The target is an archaeal secondary thiamine-phosphate synthase enzyme: MKLKIETSKRIELIDITQEAQEEVRISGIQEGICIISARHTTAGIIINENESGLKEDILNLLERLVPPGAGYKHDRIDNNADAHLKAVLLGTSETLPVVQGKLELGTWQSIFFAEMDGPRQRTVNLTILKIA

The starting binder is a nanobody: ELQLVESGGGLVQAGGSLTVSCAASGFTVSEYGVGWSRQAPGKERELVAGITARGPTYYADTVKGRFTISRDNAKNTLYLQMNSLKPEDTAMYYCARSRIDTSFRPSGIDYWGQGTQVTVSG

Predicted structure:
């Protein structure tokens, strides 16, 4: 199962929690595992709180850790080494249990697609495996 | 260049019906989550109806059973058939596109039309 996402900023977090829950609901799987993956080298999947200040803090942290144009060797051929490195820090997938037909998320957990080199059309894969 | 152009608004008596349409260009409506939102004077914009690339429809509770969303893929056009109209349905109606193809929800809207006015009297 795939989601297509239009990103609009170079760096942004897009909440995909409701879309992921809907895909689990449509699957009819009651007990299982859901793997959520970005098939891109400049994007990631993270889980945290959907609060506007925290989202800004996450992006600012990544900019401090991996500033654009800091002499990266990859910038010799593409001008986006910072995006690749940010994606390495975030990771490209998350795995969640499916329990009673829903993703097992805590009250404050949201699933974000993390764009590090936008704007782009991106794809997120959801793989739902039945275990019972 | 993405464009959403609404038409078909107007004045209608309470209990009446009206269809508004949205001509899309620059993208294929069948490949995205698309839908309708409305804004009454002094109120916040609210989602009214949506349809996703996969085909499921969404309706706000305030319009369920009275409004029907549809699309004509050959004309790349989105429609909202509004029946049993009430004065509280008076609003500017906006066509919108979602950045995520399988959903139509407020946080996901990336393009809006200019709107068409629907006024329900009586």
């Amino acid at each position: 199962m795939k989601l297509k996402i239009e990103t609009s900023k170079r760096i942004e977090l897009i909440d995909i929690t409701q879309e992921a829950q809907e895909e689990v609901r449509i699957s009819g799987i009651q007990e299982g595992i859901c793997i959520i993956s970005a098939r891109h080298t400049t994007a990631g999947i993270i889980i945290n709180e959907n609060e506007s200040g925290l989202k800004e803090d996450i992006l600012n942290l990544l900019e401090r850790l991996v500033p654009p144009g800091a002499g990266y060797k990859h910038d010799r051929i593409d001008n986006n080494a910072d995006a690749h490195l940010k994606a390495v820090l975030l990771g490209t997938s998350e795995t969640l249990p499916v329990v009673q037909g829903k993703l097992e998320l805590g009250t404050w957990q949201s699933i974000f697609f993390a764009e590090m080199d936008g704007p782009r059309q991106r794809t997120v894969n959801l793989t739902i495996l039945k275990i019972a | 260049e993405l464009q959403l152009v609404e038409s078909g608004g107007g004045l209608v008596q309470a209990g009446g019906s009206l269809t508004v349409s949205c001509a899309a260009s620059g993208f294929t409506v069948s490949e995205y989550g698309v839908g309708w939102s409305r804004q009454a004077p002094g109120k916040e914009r609210e989602l009214v109806a949506g349809i996703t690339a996969r085909g499921p429809t969404y309706y706000a509770d305030t319009v369920k059973g009275r409004f029907t969303i549809s699309r004509d893929n050959a004309k790349n056009t989105l429609y909202l058939q509004m029946n049993s109209l009430k004065p509280e349905d008076t609003a500017m109606y906006y066509c919108a596109r979602s950045r995520i193809d399988t959903s139509f929800r407020p946080s996901g809207i990336d393009y809006w039309g200019q709107g068409t006015q629907v006024t329900v009297s009586g």

The site is a largely acidic patch where the target's first strand runs beside a helix. In the binder's CDR3, Arg99 and Asp101 pair backbone to backbone with target Glu6 and Lys4. Binder Arg54, Arg99 and Arg105 form salt bridges with target Glu23, Glu12 and Glu19, respectively. Numbering is sequential along each chain, not by an antibody scheme. All structures and binding outcomes here are computed rather than measured.

The first design changes Arg54 to Asp in CDR2, and is predicted to bind far worse than the start. Arginine paired with target Glu23, whereas aspartate could repel it. The mutant has no reliable docking position, so that explanation is an inference.

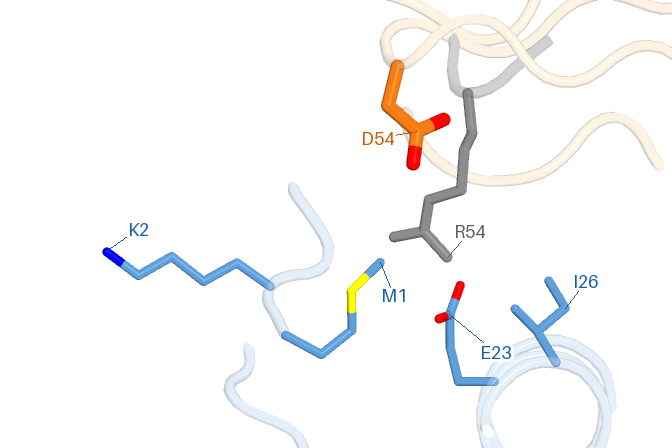
Arg54 to Asp near target Lys2 and Glu23, with the old side chain gray, the new one orange and target residues blue. In every panel, a dashed line is a polar contact in that particular model; the discussion ignores those that don't recur across predictions.

Tyr32 to Trp in CDR1, with Thr102 to Val in CDR3, is expected to make a tighter binder. Tyrosine hydrogen-bonded to target Glu6, while the larger tryptophan lies across Lys4, Ile5, Glu6 and Gln121. Threonine rested on target Leu3; valine only grazes it and Glu19. Binder Arg97 also gains a salt bridge to Glu6. Neither mutation can be credited alone, and both carry forward.

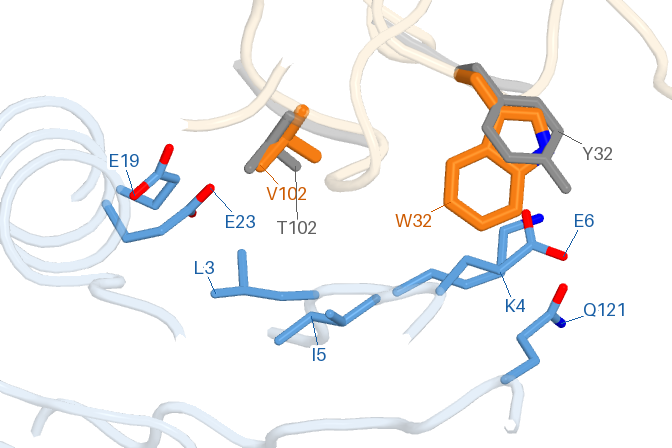
Tyr32 to Trp and Thr102 to Val, with target Leu3 through Glu6, Glu19 and Gln121.

With Pro56 to Arg in CDR2, the modelled hold tightens. Proline made no lasting contact, but arginine reaches the target helix, pairing with Glu22 and leaning on Ile26. A long, positive side chain seems suited to that mix of charge and nonpolar surface. This mutation stays.

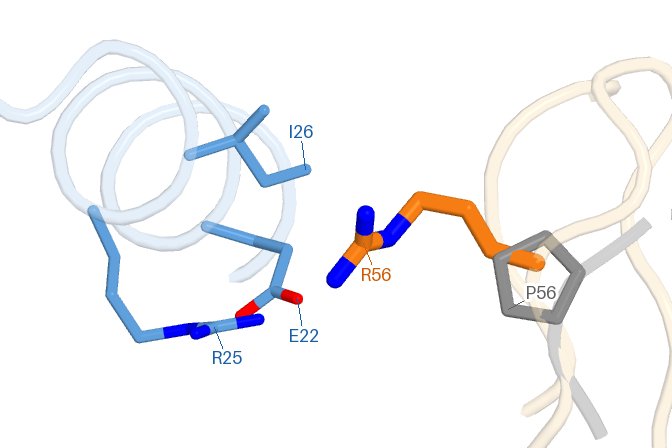
Pro56 to Arg, with target Glu22, Arg25 and Ile26.

Arg97 to Tyr in CDR3 is a large predicted impairment and is dropped. The salt bridge to target Glu6 disappears, and the neutral ring finds no stable contact to replace it.

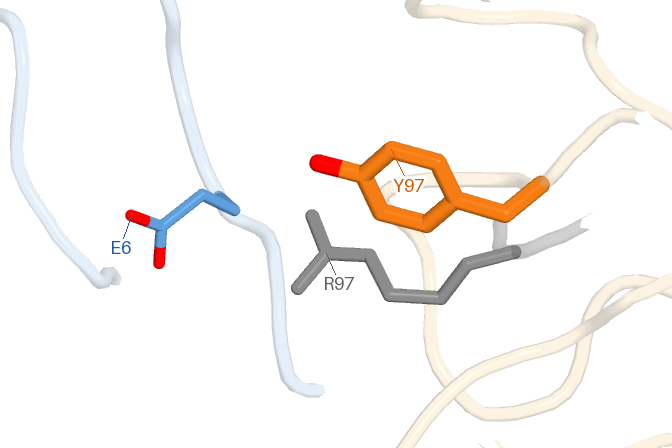
Arg97 to Tyr, with target Glu6.

Changing Trp32 to Tyr and Asp101 to Thr together badly hurts computed binding, so neither stays. Both original residues lay against the target's first strand. The mutant cannot be placed with confidence, and this pair alone cannot apportion the blame.

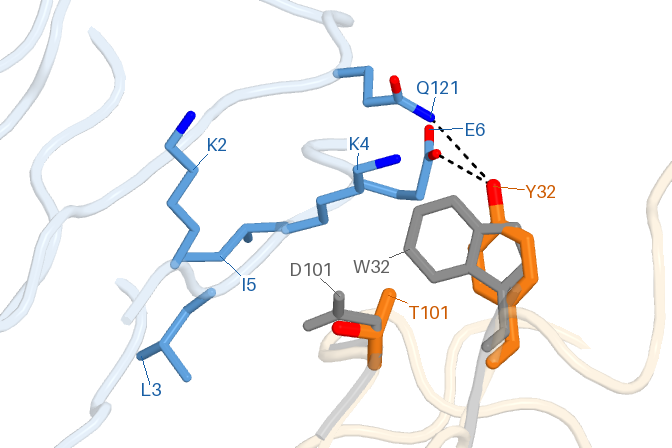
Trp32 to Tyr and Asp101 to Thr, with target Lys2 through Glu6.

Relative to the best design so far, Asp110 to Leu in CDR3 is predicted to bind better. Aspartate put a negative charge beside target Glu6. Leucine nestles against that residue, presumably relieving repulsion. Binder Arg99 and Tyr111 now also press on Glu6, and Tyr111 hydrogen-bonds to it. Leu110 carries forward.

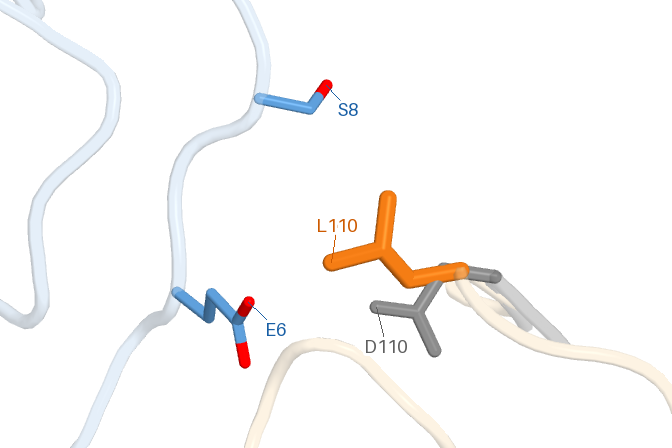
Asp110 to Leu, with target Glu6 and Ser8.

Val102 to Leu is expected to make the binder neither tighter nor looser. Valine by now sits against target Leu3 and Glu19, while leucine keeps only Leu3. Binder Arg54 also loses a hydrogen bond to the target's Lys2 backbone, apparently at little cost. Valine stays.

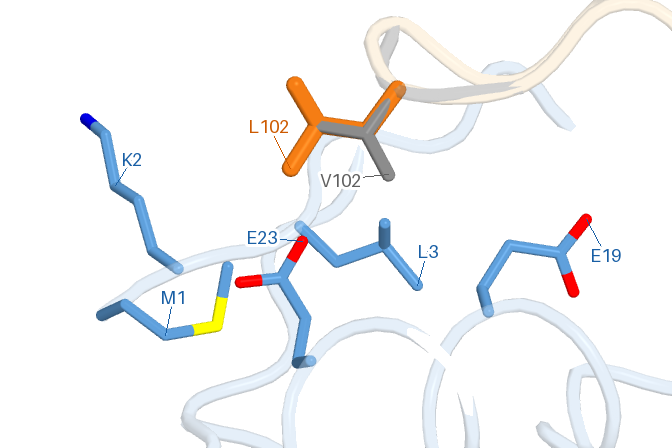
Val102 to Leu, with target Leu3 and Glu19.

With Arg97 to Asn, the modelled hold loosens sharply. The salt bridge to target Glu6 goes, along with hydrogen bonds to that residue from binder Arg99 and Tyr111. Two very different neutral replacements have now failed, suggesting that charge and reach matter here. Arginine is retained.

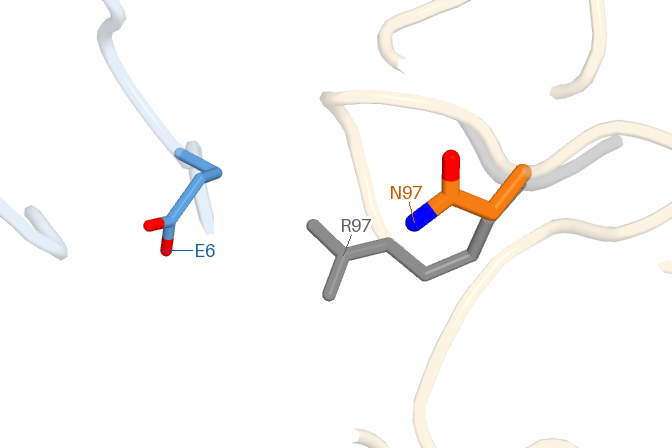
Arg97 to Asn, with target Glu6.

Asp101 to Thr on its own is a large predicted impairment and is discarded. Threonine keeps aspartate's hydrogen bonds and packing with target Lys4, so its own contacts don't explain the drop. Losses elsewhere may contribute: binder Glu31 loses its salt bridge to Lys4, Trp32 its contact with target Ile5, and Arg54 its bond to target Lys2.

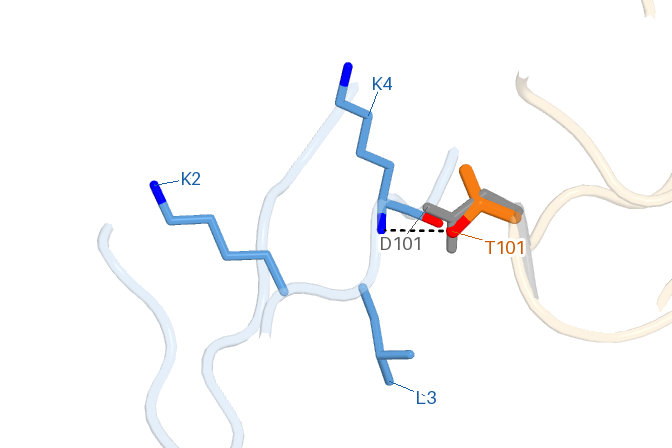
Asp101 to Thr, with target Lys2, Leu3 and Lys4.

Combining Arg56 to Val with Asp101 to Trp greatly hurts computed binding. Valine gives up the contacts with target Glu22 and Ile26. Tryptophan keeps the backbone pairing with target Lys4 and adds contacts to Lys2 and Leu3, but lacks aspartate's charge. Either mutation could be responsible, and neither is kept.

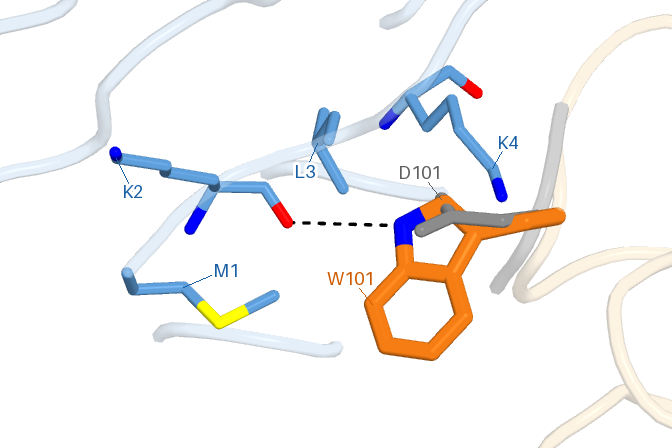
Asp101 to Trp, with target Met1 through Lys4.

Against the best design so far, Leu110 to Tyr is predicted to bind far worse. Leucine's contact with target Glu6 is lost, and tyrosine settles nowhere on the target. Being uncharged is apparently not enough here, and the ring may fit poorly. Leucine remains.

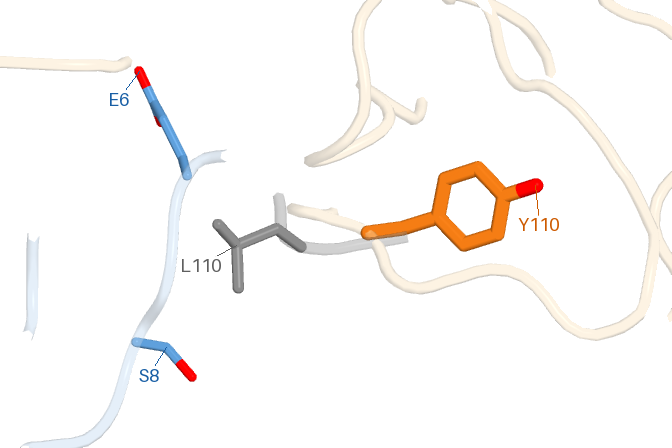
Leu110 to Tyr, with target Glu6 and Ser8.

Val102 to Arg plus Tyr111 to Ala is expected to make a much looser binder. Arginine keeps target Leu3, leaves Glu19, and adds a salt bridge to Glu23 and a hydrogen bond to the Lys2 backbone. Alanine loses tyrosine's grip on target Glu6, and binder Arg99 loses contacts there too. Those losses may outweigh the gains, though neither mutation is tested alone. Both are dropped.

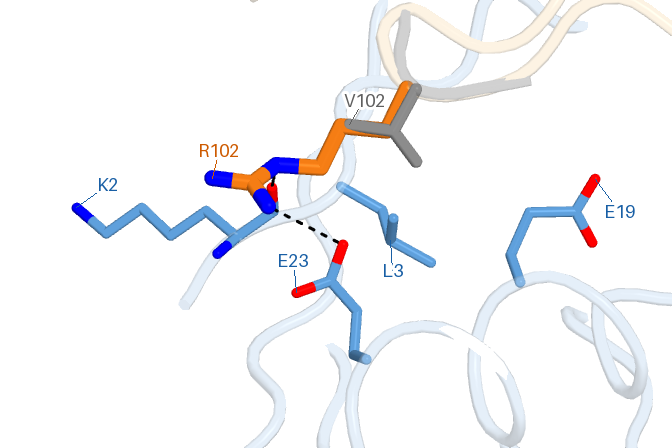
Val102 to Arg, with target Lys2, Leu3, Glu19 and Glu23.

With Arg54 to Asp, now made in the best design so far, the modelled hold is essentially unchanged. Aspartate gives up the bonds to target Lys2 and Glu23 and sits near the latter's like charge. However, binder Arg56 picks up a salt bridge to Glu23. The start had proline at 56, which may explain why the same mutation was so costly there. Arg54 stays.

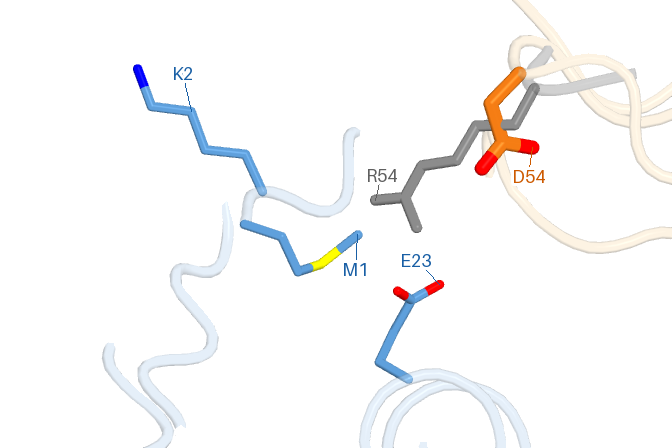
Arg54 to Asp, with target Met1, Lys2 and Glu23.

Asp101 to Met is a large predicted impairment and is rejected. Backbone pairing and packing with target Lys4 survive, but the additional hydrogen bond to its backbone does not. Since threonine kept that bond and still failed, aspartate's charge near the target's lysines may be what matters.

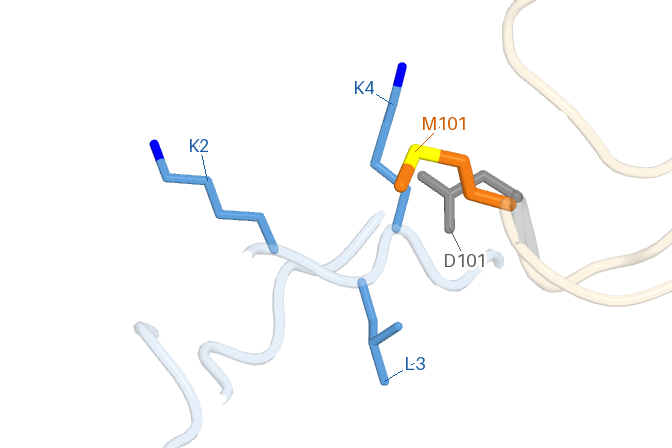
Asp101 to Met, with target Lys2, Leu3 and Lys4.

The Trp32 to Glu change severely hurts computed binding and is not kept. Glutamate gains a salt bridge to target Lys4, but neighboring binder Glu31 loses its own. Tryptophan's broad coverage of the strand is also gone, which is probably the main cost.

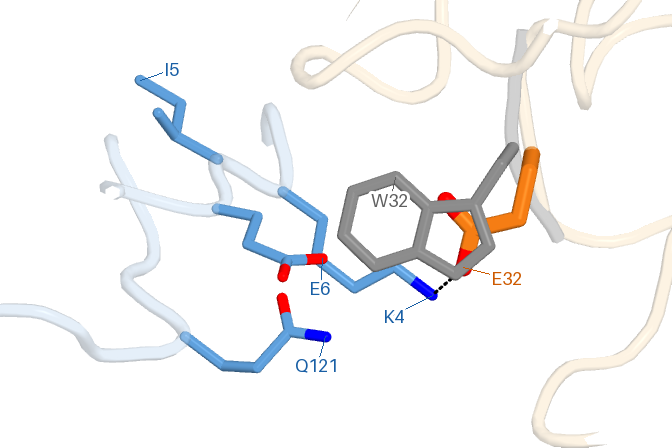
Trp32 to Glu, with target Lys4, Ile5, Glu6 and Gln121.

Relative to the best design so far, Trp32 to His is predicted to bind worse. Histidine makes no persistent target contact, suggesting that its smaller ring cannot span the surface tryptophan covers. Tryptophan stays.

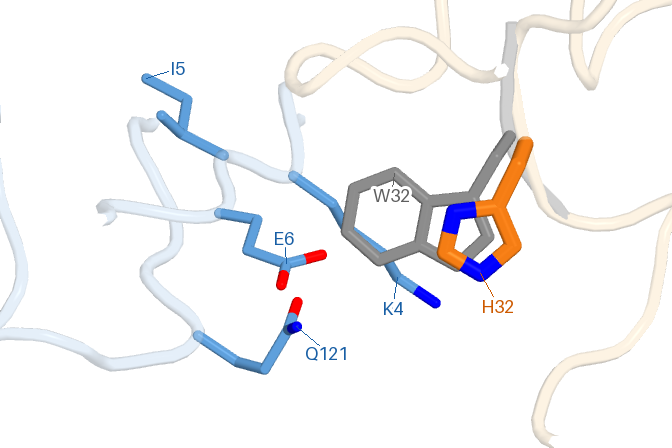
Trp32 to His, with target Lys4, Ile5, Glu6 and Gln121.

Val102 to Trp is expected to make a looser binder and is set aside. The ring spreads over target Met1, Lys2, Leu3 and Glu23, while the Glu19 contact and binder Arg54's bond to Lys2 disappear. Leucine lost those too without penalty, so the contacts leave this unexplained. Excess bulk is one possibility.

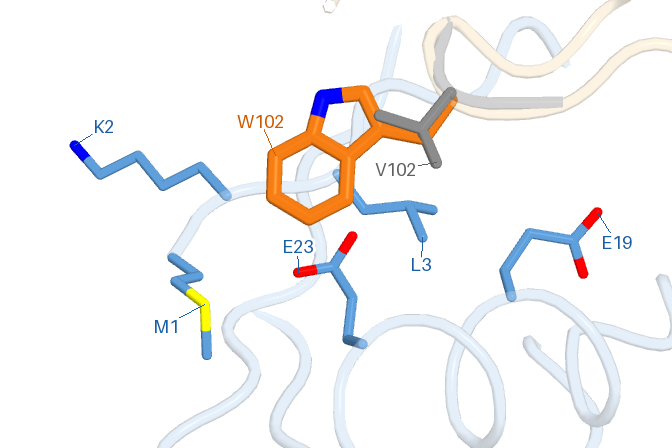
Val102 to Trp, with target Met1, Lys2, Leu3 and Glu23.

The best design overall carries Tyr32 to Trp, Pro56 to Arg, Thr102 to Val and Asp110 to Leu. It has a confidently modelled interface and is predicted to bind far better than the start.

Its sequence is: ELQLVESGGGLVQAGGSLTVSCAASGFTVSEWGVGWSRQAPGKERELVAGITARGRTYYADTVKGRFTISRDNAKNTLYLQMNSLKPEDTAMYYCARSRIDVSFRPSGILYWGQGTQVTVSG

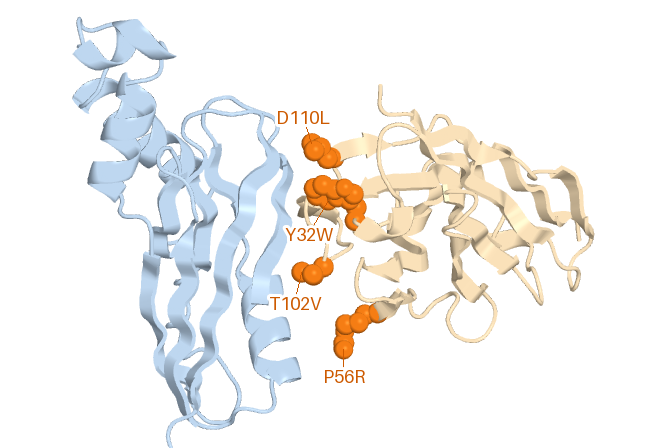
The whole final complex, with the target pale blue, the binder pale orange and side chains that differ from the start as orange spheres.

For this target, the predictions favor a binder that pairs its CDR3 backbone with the first strand and meets the surrounding glutamates with arginines. Binder Arg97 against target Glu6 has the clearest support. Arg56 adds a link to the helix and appears to make Arg54 replaceable, while Arg99 and Arg105 form salt bridges but were never varied. Along the strand, the preferred binder residues are a broad tryptophan at 32, aspartate at 101, a modest aliphatic side chain at 102, and leucine at 110, with Tyr111 beside it on target Glu6.

The predictions argue against neutral replacements at binder position 97, smaller side chains at 32, replacing Asp101, tryptophan at 102, and aspartate or tyrosine at 110. They also caution against trading established contacts around target Lys4 and Glu6 for a new salt bridge.